# Reading a nanobody's interface with Stabilin-1

The target is a FAS1 domain of mouse Stabilin-1.

Target sequence: KKTVGQILASTEVFTRFETILENCGLPSILDGPGPFTVFAPSNEAVDSLRDGRLIYLFTAGLSKLQELVRYHIYNHGQLTVEKLISKGRVLTMANQVLTVNISEGGRILLGPGGIPVRRVDVPAANGVIHMLEGIL

Starting nanobody binder, numbered sequentially along its chain: QVQLVESGGGLVQAGGSLRLSCAASGRTSNILAMGWYRQAPGKQRELVAAILGADITKYGDFVKGRFTISRGNAKNTVYLQMNSLSVEDTAVYYCAALSKDSGRLIFGDPSSYNYWGQGTQVTVSS

A model of the two together, with the target as the first chain:
């Protein structure tokens, strides 16, 4: 139905992440055949950054912004949350490993910063989106 | 809508065992996790065991290896095997289900669970 790129572009909760994609010149990739697994921070997640960090991301240069975005994308499959947990590790489009952990309380956490997922298995025509409570 | 029906409760002697079952019906494809919570009179509801998917489990600290949660092959049923029961285990045991649509995905936390059964009484006599 809608691609990952179309969902990110048309969904209010992802407008900040969509802006980041546009500024790094990557949004057309997520309209492609995939399948993709995309870890998309919510607007609240992006807004939770300290005031200087967001400015830094937009001013640090295109390659740093692109690397950050690519870390949020797994381009070799459509991984439901159950499959993500089973694998425990995925190699993202940034060629960096993203770990998957479960906290003692039962919270699903991604990466070395322990970023919680808020919503899982959002379906797209070319993949799946997992919404995050922070930036990886 | 998801409906949860518990069974298997009852009276058991201390040191004994009991097996609880919970059957889910309705829109079960959205269920991410299922679990068991218990509530004794005058106490807060507490986690007994939860299972995410087929085999990712979490247990309350008081369980100490005595209970085992498992999920049936069709994934619409969860079981709680309770061994070495003591009078402190006397409570109403509730089945609960966590939907992928929940605003809170912490499967050890009762506030994350969208659907609750009516409960089944477990009474352990000395």
């Amino acid at each position: 139905k809608k691609t990952v790129g179309q969902i990110l572009a048309s969904t209010e909760v992802f407008t900040r992440f969509e802006t980041i994609l546009e500024n790094c010149g990557l949004p057309s990739i997520l309209d492609g055949p995939g399948p993709f697994t995309v870890f998309a921070p919510s607007n609240e997640a992006v807004d939770s950054l300290r005031d200087g960090r967001l400015i830094y991301l937009f001013t640090a240069g295109l390659s740093k912004l692109q690397e950050l975005v690519r870390y949020h994308i797994y381009n070799h499959g459509q991984l439901t949350v159950e499959k993500l947990i089973s694998k425990g590790r995925v190699l993202t489009m940034a060629n960096q490993v993203l770990t998957v952990n479960i906290s003692e309380g039962g919270r699903i956490l991604l990466g070395p910063g322990g970023i919680p997922v808020r919503r899982v298995d959002v379906p797209a025509a070319n993949g799946v989106i997992h919404m995050l409570e922070g930036i990886l | 809508q998801v409906q949860l029906v518990e069974s298997g409760g009852g009276l058991v002697q201390a040191g004994g065992s009991l097996r609880l079952s919970c059957a889910a019906s309705g829109r079960t494809s959205n269920i991410l996790a299922m679990g068991w919570y218990r509530q004794a009179p005058g106490k807060q509801r507490e986690l007994v065991a939860a299972i995410l998917g087929a085999d990712i489990t979490k247990y309350g600290d008081f369980v100490k290896g005595r209970f085992t949660i498992s999920r049936g092959n069709a994934k619409n049923t969860v079981y709680l095997q309770m061994n070495s029961l003591s009078v402190e285990d006397t409570a109403v045991y509730y089945c609960a289900a966590l939907s992928k649509d929940s605003g809170r995905l912490i499967f050890g936390d009762p506030s994350s669970y969208n659907y609750w059964g009516q409960g089944t009484q477990v009474t352990v006599s000395s």

All structures and binding effects described here come from computation, not from measurement.

## CDR2 and CDR3 at the target's 104–107 turn

What does K58N/S102Q/F107L do to the starting design, our first reference? The binder's Lys58 lies against target Glu104 and Gly105, hydrogen-bonding to the Glu104 backbone. Its Ser102 grazes target Arg118, and its Phe107 rests on target Ile102 and Gly106, pairing backbones with the latter.

This variant is predicted to impair binding severely. It yields no reliable pose, so contacts cannot show which edit is responsible.

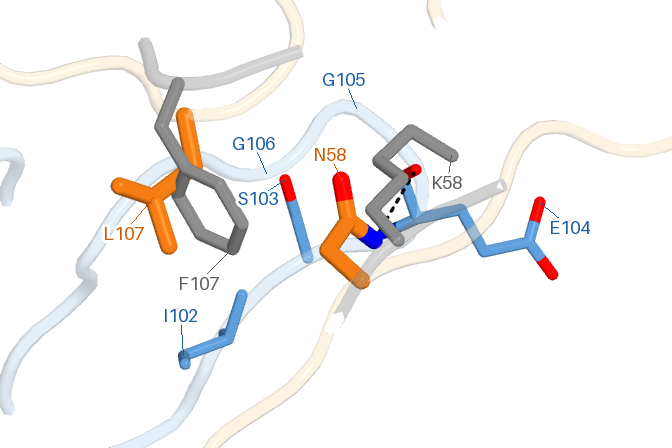
F107L and K58N beside target residues Ile102 to Gly106, with old side chains gray, new ones orange and target residues blue. Here and below, any dashes link polar atoms that lie close in one sampled model; the text follows the consensus of the predictions, so the two can differ.

How does I106N/F107Y/G108S fare? On either side of Phe107, the binder's Ile106 leans on target Gly105 and Arg107, and its Gly108 shares a backbone hydrogen bond with target Gly105.

Predicted binding is greatly impaired, again without a dependable pose. Making three consecutive residues more polar may spoil their fit against the turn, though their effects cannot be separated.

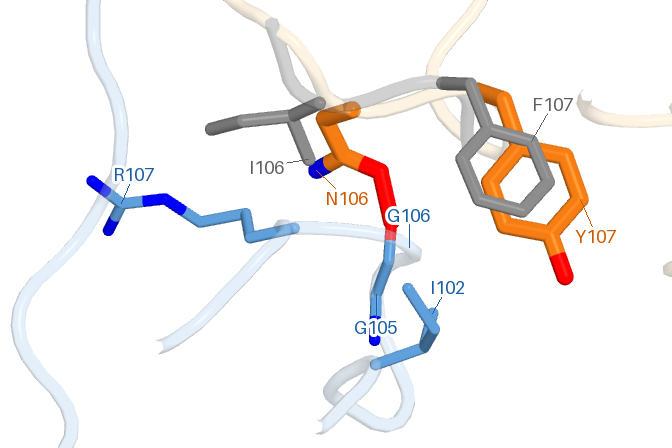
I106N and F107Y with target Ile102, Gly105, Gly106 and Arg107.

What about I56R/K58Q/G108N? The binder's Ile56 sits against target Ile85, while its Lys58 and Gly108 hold the target's turn at Glu104 and Gly105.

These edits are predicted to improve binding, and the variant becomes the reference. All three new side chains hydrogen-bond to the target's backbone: Arg56 at Ile85, Gln58 at Ser103 and Asn108 at Glu104. Target Glu82 also loses its bonds to binder Ala54 and Lys75 and gains a salt bridge with binder Lys100. Polar groups that reach exposed backbone plausibly help, but the credit here is shared.

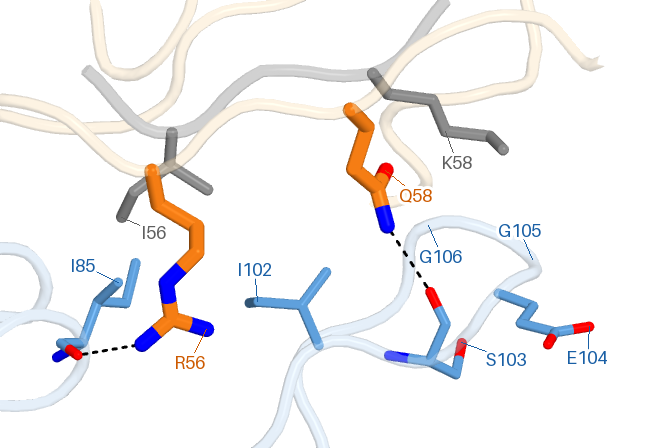
K58Q and I56R with target Ile85 and Ile102 to Gly106.

What happens with F107S alone? In the new reference, the binder's Phe107 pairs backbones with target Gly106 and presses against both that residue and target Ile108.

The edit is predicted to impair binding sharply. The nanobody takes a different pose, in which Ser107 has no lasting contact with the target. A small polar side chain probably cannot supply the packing that keeps this stretch of backbone in place.

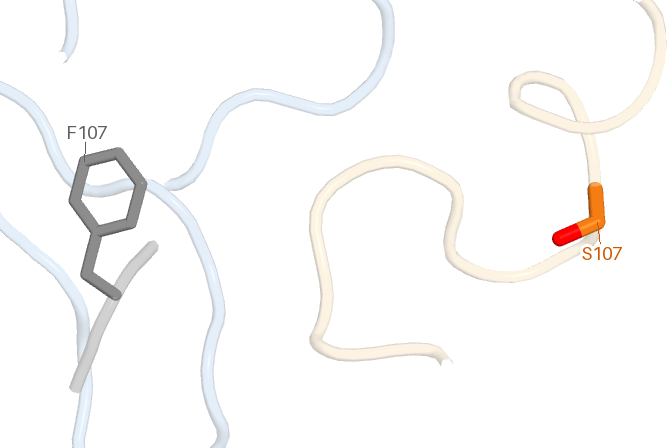
F107S, with the old binder laid onto the new pose and no target residue near enough to draw.

## Binder position 100 and the target's acidic pair

Where does R56I/K100A/L105I lead? The binder's Arg56 touches target Ile85 and Ile102, bonding to the Ile85 backbone. Its Lys100 forms salt bridges with target Glu82 and Asp121 and, like its Leu105, lies against target Val120.

A large impairment of binding is predicted. Ile105 still meets target Val120 and Ile56 rests on target Ile85 and Ser86, but the arginine's hydrogen bond and both salt bridges are gone. Nonpolar contact seems a poor substitute for them.

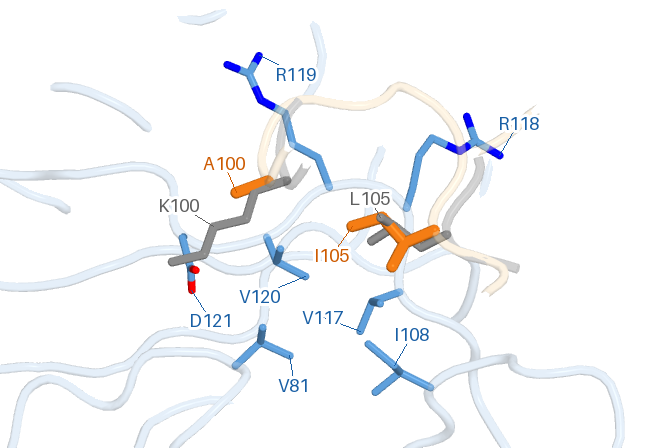
L105I and K100A with target Val81, Ile108 and Val117 to Asp121.

What if the only edit is K100N? It puts a neutral amide in place of the binder's lysine between target Glu82 and Asp121.

This is predicted to impair binding heavily. Asn100 hydrogen-bonds to target Asp121, but it neither engages Glu82 nor covers Val120 on the target. One neutral bond apparently cannot replace a positive charge shared between two carboxylates.

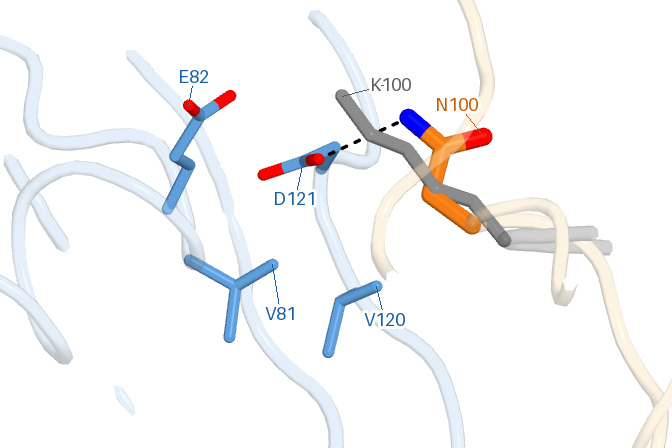
K100N with target Val81, Glu82, Val120 and Asp121.

And K100A by itself? The same bridging lysine is now cut back to a methyl group.

Binding is again predicted to be much impaired, and no trustworthy pose emerges. Together with the asparagine variant, this suggests that the site needs lysine's charge, its reach or both. K100A could also be enough to explain the earlier triple edit that contains it.

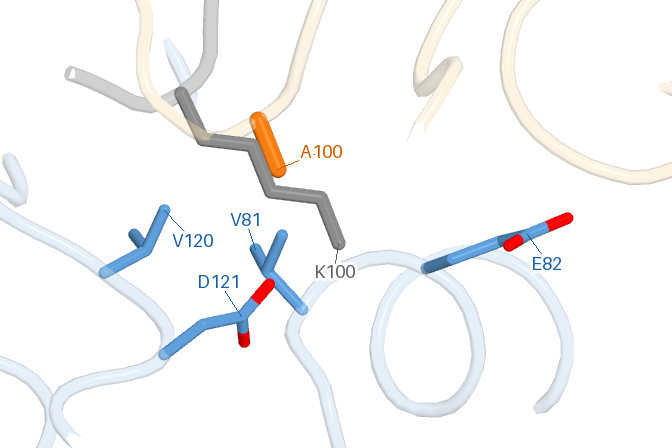
K100A with target Val81, Glu82, Val120 and Asp121.

How does R56I/Q58K/K100S compare? It returns two binder positions to their starting residues, replacing the Arg56 and Gln58 that bond to the target backbone at Ile85 and Ser103, and swaps the bridging lysine for serine.

The combination is predicted to impair binding strongly. There is no reliable pose to inspect, but the result agrees with the other replacements of binder Lys100.

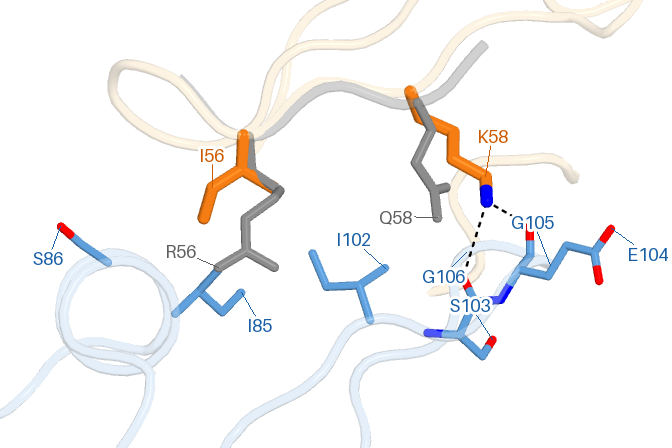
Q58K and R56I with target Ile85, Ser86 and Ile102 to Gly106.

## Side chains along the target's turn and helix

What does F107I do? The binder's aromatic ring, which lies against target Gly106 and Ile108, gives way to a smaller, branched hydrocarbon.

A slight improvement in binding is predicted, making this variant the reference. Ile107 keeps the backbone bond and packing with target Gly106, though not the contact with target Ile108. Binder Leu52 now meets target Ile85, and binder Leu105 meets target Arg119. Isoleucine's preference for an extended backbone may suit the pairing, and a ring appears unnecessary.

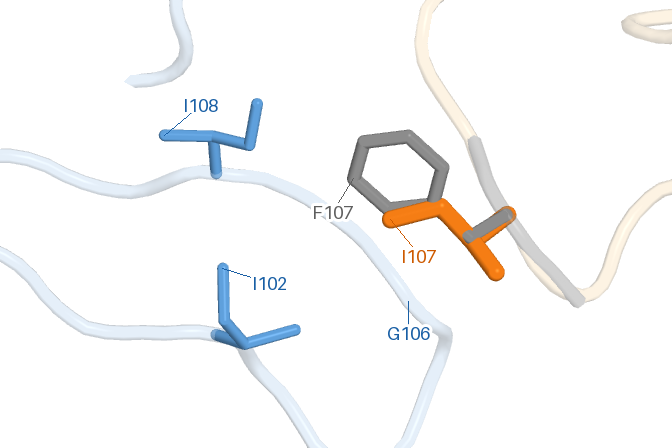
F107I with target Ile102, Gly106 and Ile108.

What is the effect of R56I on its own? Here the binder's Arg56 both rests on target Ile85 and hydrogen-bonds to its backbone.

The edit is predicted to impair binding. Ile56 retains the packing, but its side chain cannot donate a hydrogen bond. The links from binder Gln58 to target Ser103 and from binder Lys100 to target Glu82 also disappear, so arginine may help seat the wider interface.

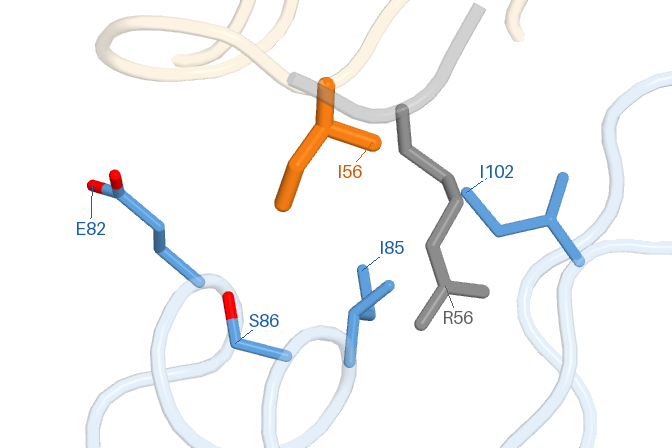
R56I with target Glu82, Ile85, Ser86 and Ile102.

Does one methylene group matter, as in Q58N? The binder's Gln58 offers its amide to the backbone of target Ser103.

Shortening it is predicted to impair binding. Asn58 only skims target residues Ile102 to Gly106, and binder Arg56 loses its hold on target Ile85. Since the amide is unchanged, reach is the likely difference.

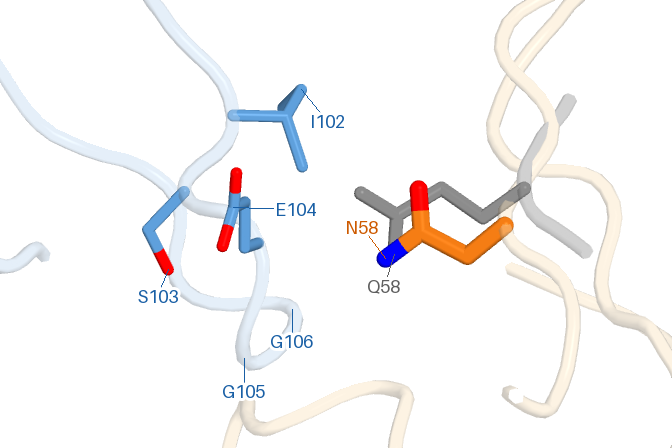
Q58N with target residues Ile102 to Gly106.

What comes of N108Y? The binder's Asn108 hydrogen-bonds to the backbone of target Glu104 and sits against target Gly105.

Predicted binding is impaired. Tyr108 spreads over target Ile102, Gly105 and Gly106, but the hydrogen bond is lost, and binder Arg56 parts from target Ile85. Broader contact does not seem to repay the loss of well-placed polar bonds.

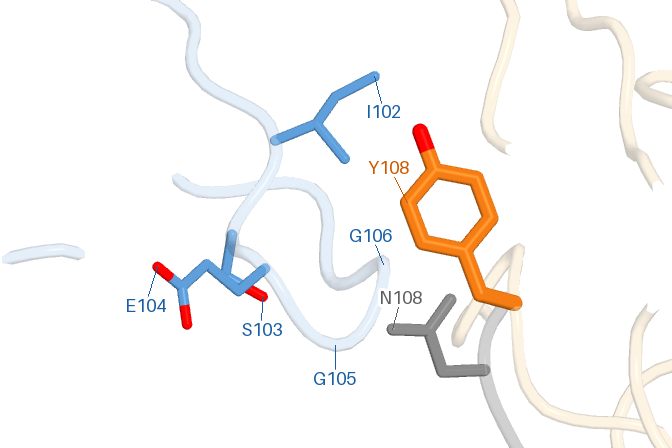
N108Y with target residues Ile102 to Gly106.

How does the binder respond to L32I/R56T/N108L? Its Leu32, in CDR1, lightly brushes target Val81, Glu82 and Ile108, while its Arg56 and Asn108 bond to the target backbone at Ile85 and Glu104.

The prediction is for badly impaired binding, with no dependable pose. Replacing two backbone-binding side chains at once is a plausible cause, although L32I may contribute.

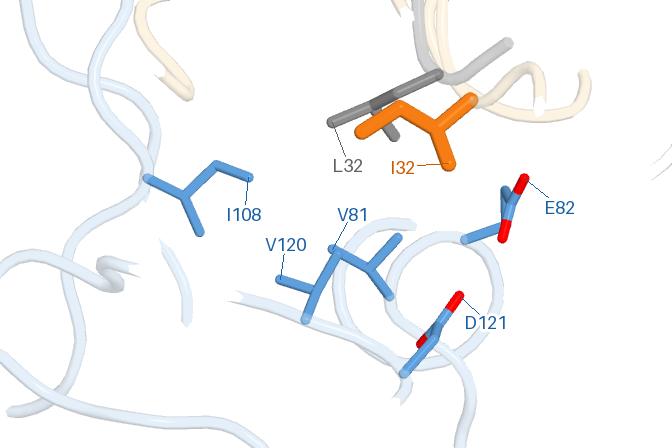
L32I with target Val81, Glu82, Ile108, Val120 and Asp121.

## CDR3 and the target's arginines

What would I106E change? The binder's Ile106 lies alongside target Arg107, so this edit sets a negative charge beside a positive one.

It is predicted to impair binding. Glu106 keeps the contact and does form a salt bridge, as does binder Asp101 with target Arg119. However, binder Leu105 comes away from target Arg119 and Val120. Salt bridges exposed to water often yield little, and these may be worth less than the lost packing.

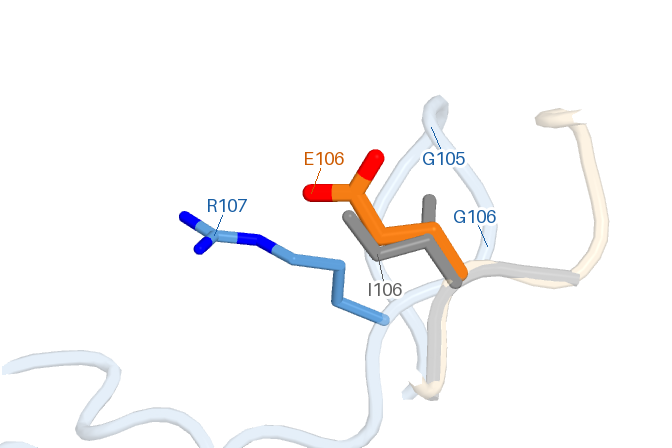
I106E with target Gly105, Gly106 and Arg107.

What about N114K, farther along CDR3? The binder's Asn114 has no persistent contact with the target.

Predicted binding is essentially unchanged, and the edit is not kept. Lys114 finds no steady partner either, which probably explains why its charge matters little, even though a few contacts shift elsewhere.

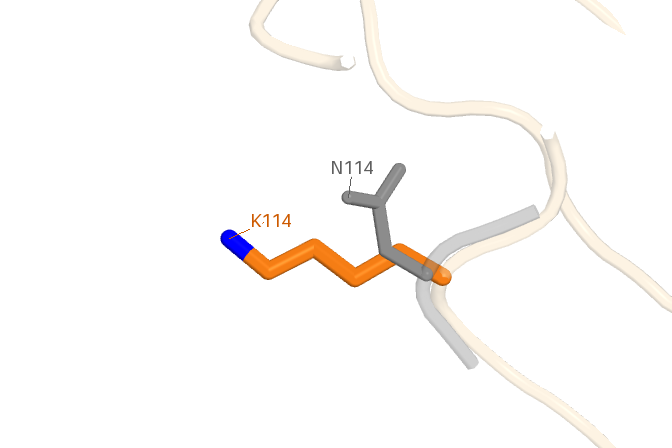
N114K, with no target residue near enough to draw.

What follows from I31Y/I106T/I107H? The binder's Ile31 just reaches target Glu82, its Ile106 flanks target Arg107, and its Ile107 pairs backbones with target Gly106.

Together they are predicted to impair binding greatly. The pose shifts: Tyr31 has no stable contact, Thr106 bonds through its backbone to target Arg119, and His107 merely grazes target Arg118. The lost backbone pairing recalls F107S, but no single edit can be blamed.

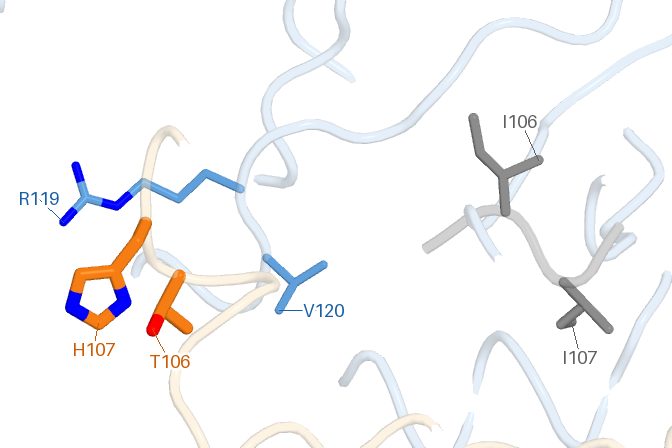
I106T and I107H with target Arg119 and Val120, the old binder laid onto the new pose.

How does L52Y/G103D/L105W turn out? The binder's Leu52 touches target Ile85 and Ile102, its Gly103 has no regular partner, and its Leu105 covers target Arg118 to Val120.

Binding is predicted to be severely impaired. Yet Tyr52 still meets target Ile85, Asp103 forms a salt bridge with target Arg119, and Trp105 contacts target Val81, Ile108 and Val120 while adding hydrogen bonds. The cost may lie elsewhere: binder Arg56, Gln58 and Lys100 lose their respective bonds to target Ile85, Ser103 and Glu82, perhaps displaced by the added bulk.

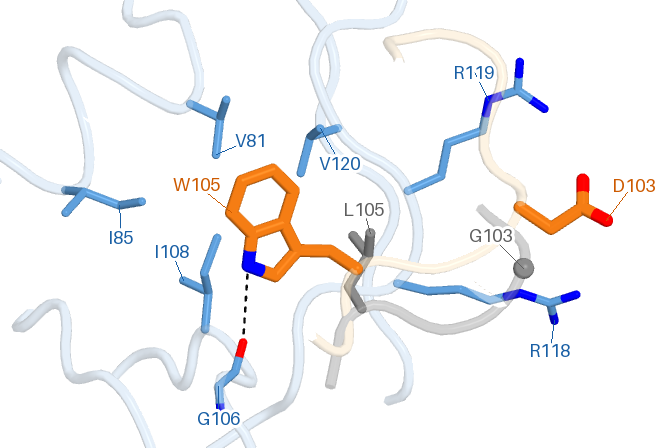
L105W and G103D with target residues including Val81, Ile108 and Arg118 to Val120.

## The helix edge and the backbone pairing

What does removing a methyl group with A54G do? The binder's Ala54 makes no steady contact with the target in the reference.

The edit is predicted to improve binding slightly and is carried into the reference. Gly54 comes just within touch of target Glu82, Ile85 and Ser86. Binder Leu32 gains contact with target Val81, while binder Leu52 leaves target Ile85. Glycine may let CDR2 settle nearer the helix, though these contacts offer no clear explanation.

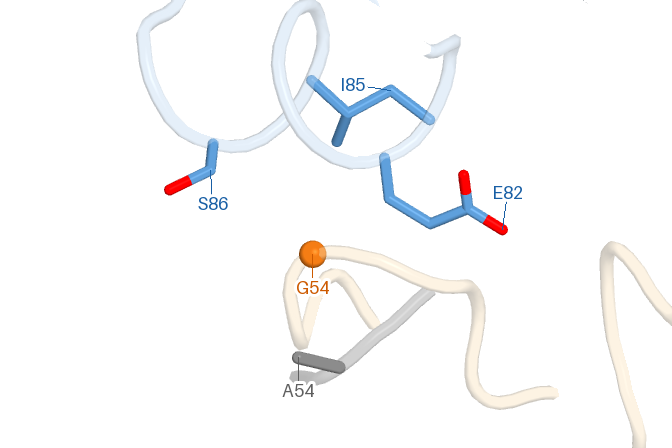
A54G with target Glu82, Ile85 and Ser86.

And what of I107Q? A polar amide replaces the binder's isoleucine, which rests on target Gly106 and pairs with its backbone.

This variant is predicted to impair binding by a wide margin. The pose shifts, Gln107 only brushes target Arg107, and binder Gln58 loses target Ile102 and Ser103. As with serine, the backbone pairing seems to depend on a suitably shaped nonpolar side chain.

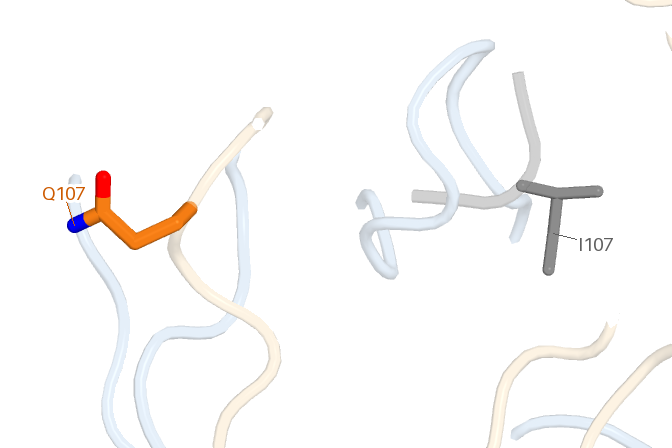
I107Q, with the old binder laid onto the new pose and no target residue near enough to draw.

## The whole interface

The best design carries A54G/I56R/K58Q/F107I/G108N. It is predicted to bind far better than the start, with moderate confidence in its modelled interface.

Its sequence is: QVQLVESGGGLVQAGGSLRLSCAASGRTSNILAMGWYRQAPGKQRELVAAILGGDRTQYGDFVKGRFTISRGNAKNTVYLQMNSLSVEDTAVYYCAALSKDSGRLIINDPSSYNYWGQGTQVTVSS

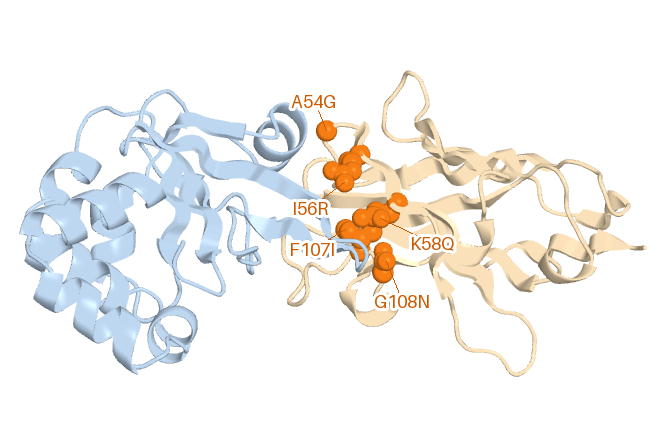
The final complex, with the target pale blue, the binder pale orange and side chains that differ from the start as orange spheres.

What does this target want from a binder? The predictions favor two anchors above all. One is lysine at binder position 100, lying across target Val120 and bridging target Glu82 and Asp121. The other is a hydrophobic residue at binder position 107, isoleucine slightly ahead of phenylalanine, that pairs backbones with target Gly106.

Around these, they favor polar side chains of the right length to reach the target's backbone: binder Gln58 for Ser103, binder Asn108 for Glu104, and binder Arg56 beside Ile85, although the final model retains only the arginine's packing. Aliphatic residues at binder positions 32, 52, 105 and 106 complete the contact, and glycine is mildly preferred at 54.

The predictions argue against a short neutral residue at binder position 100, a polar one at 107, isoleucine at 56, a shorter amide at 58, glutamate at 106 and tyrosine at 108. More broadly, they disfavor adding bulk or a salt bridge where doing so costs the contacts that already hold the loops in place.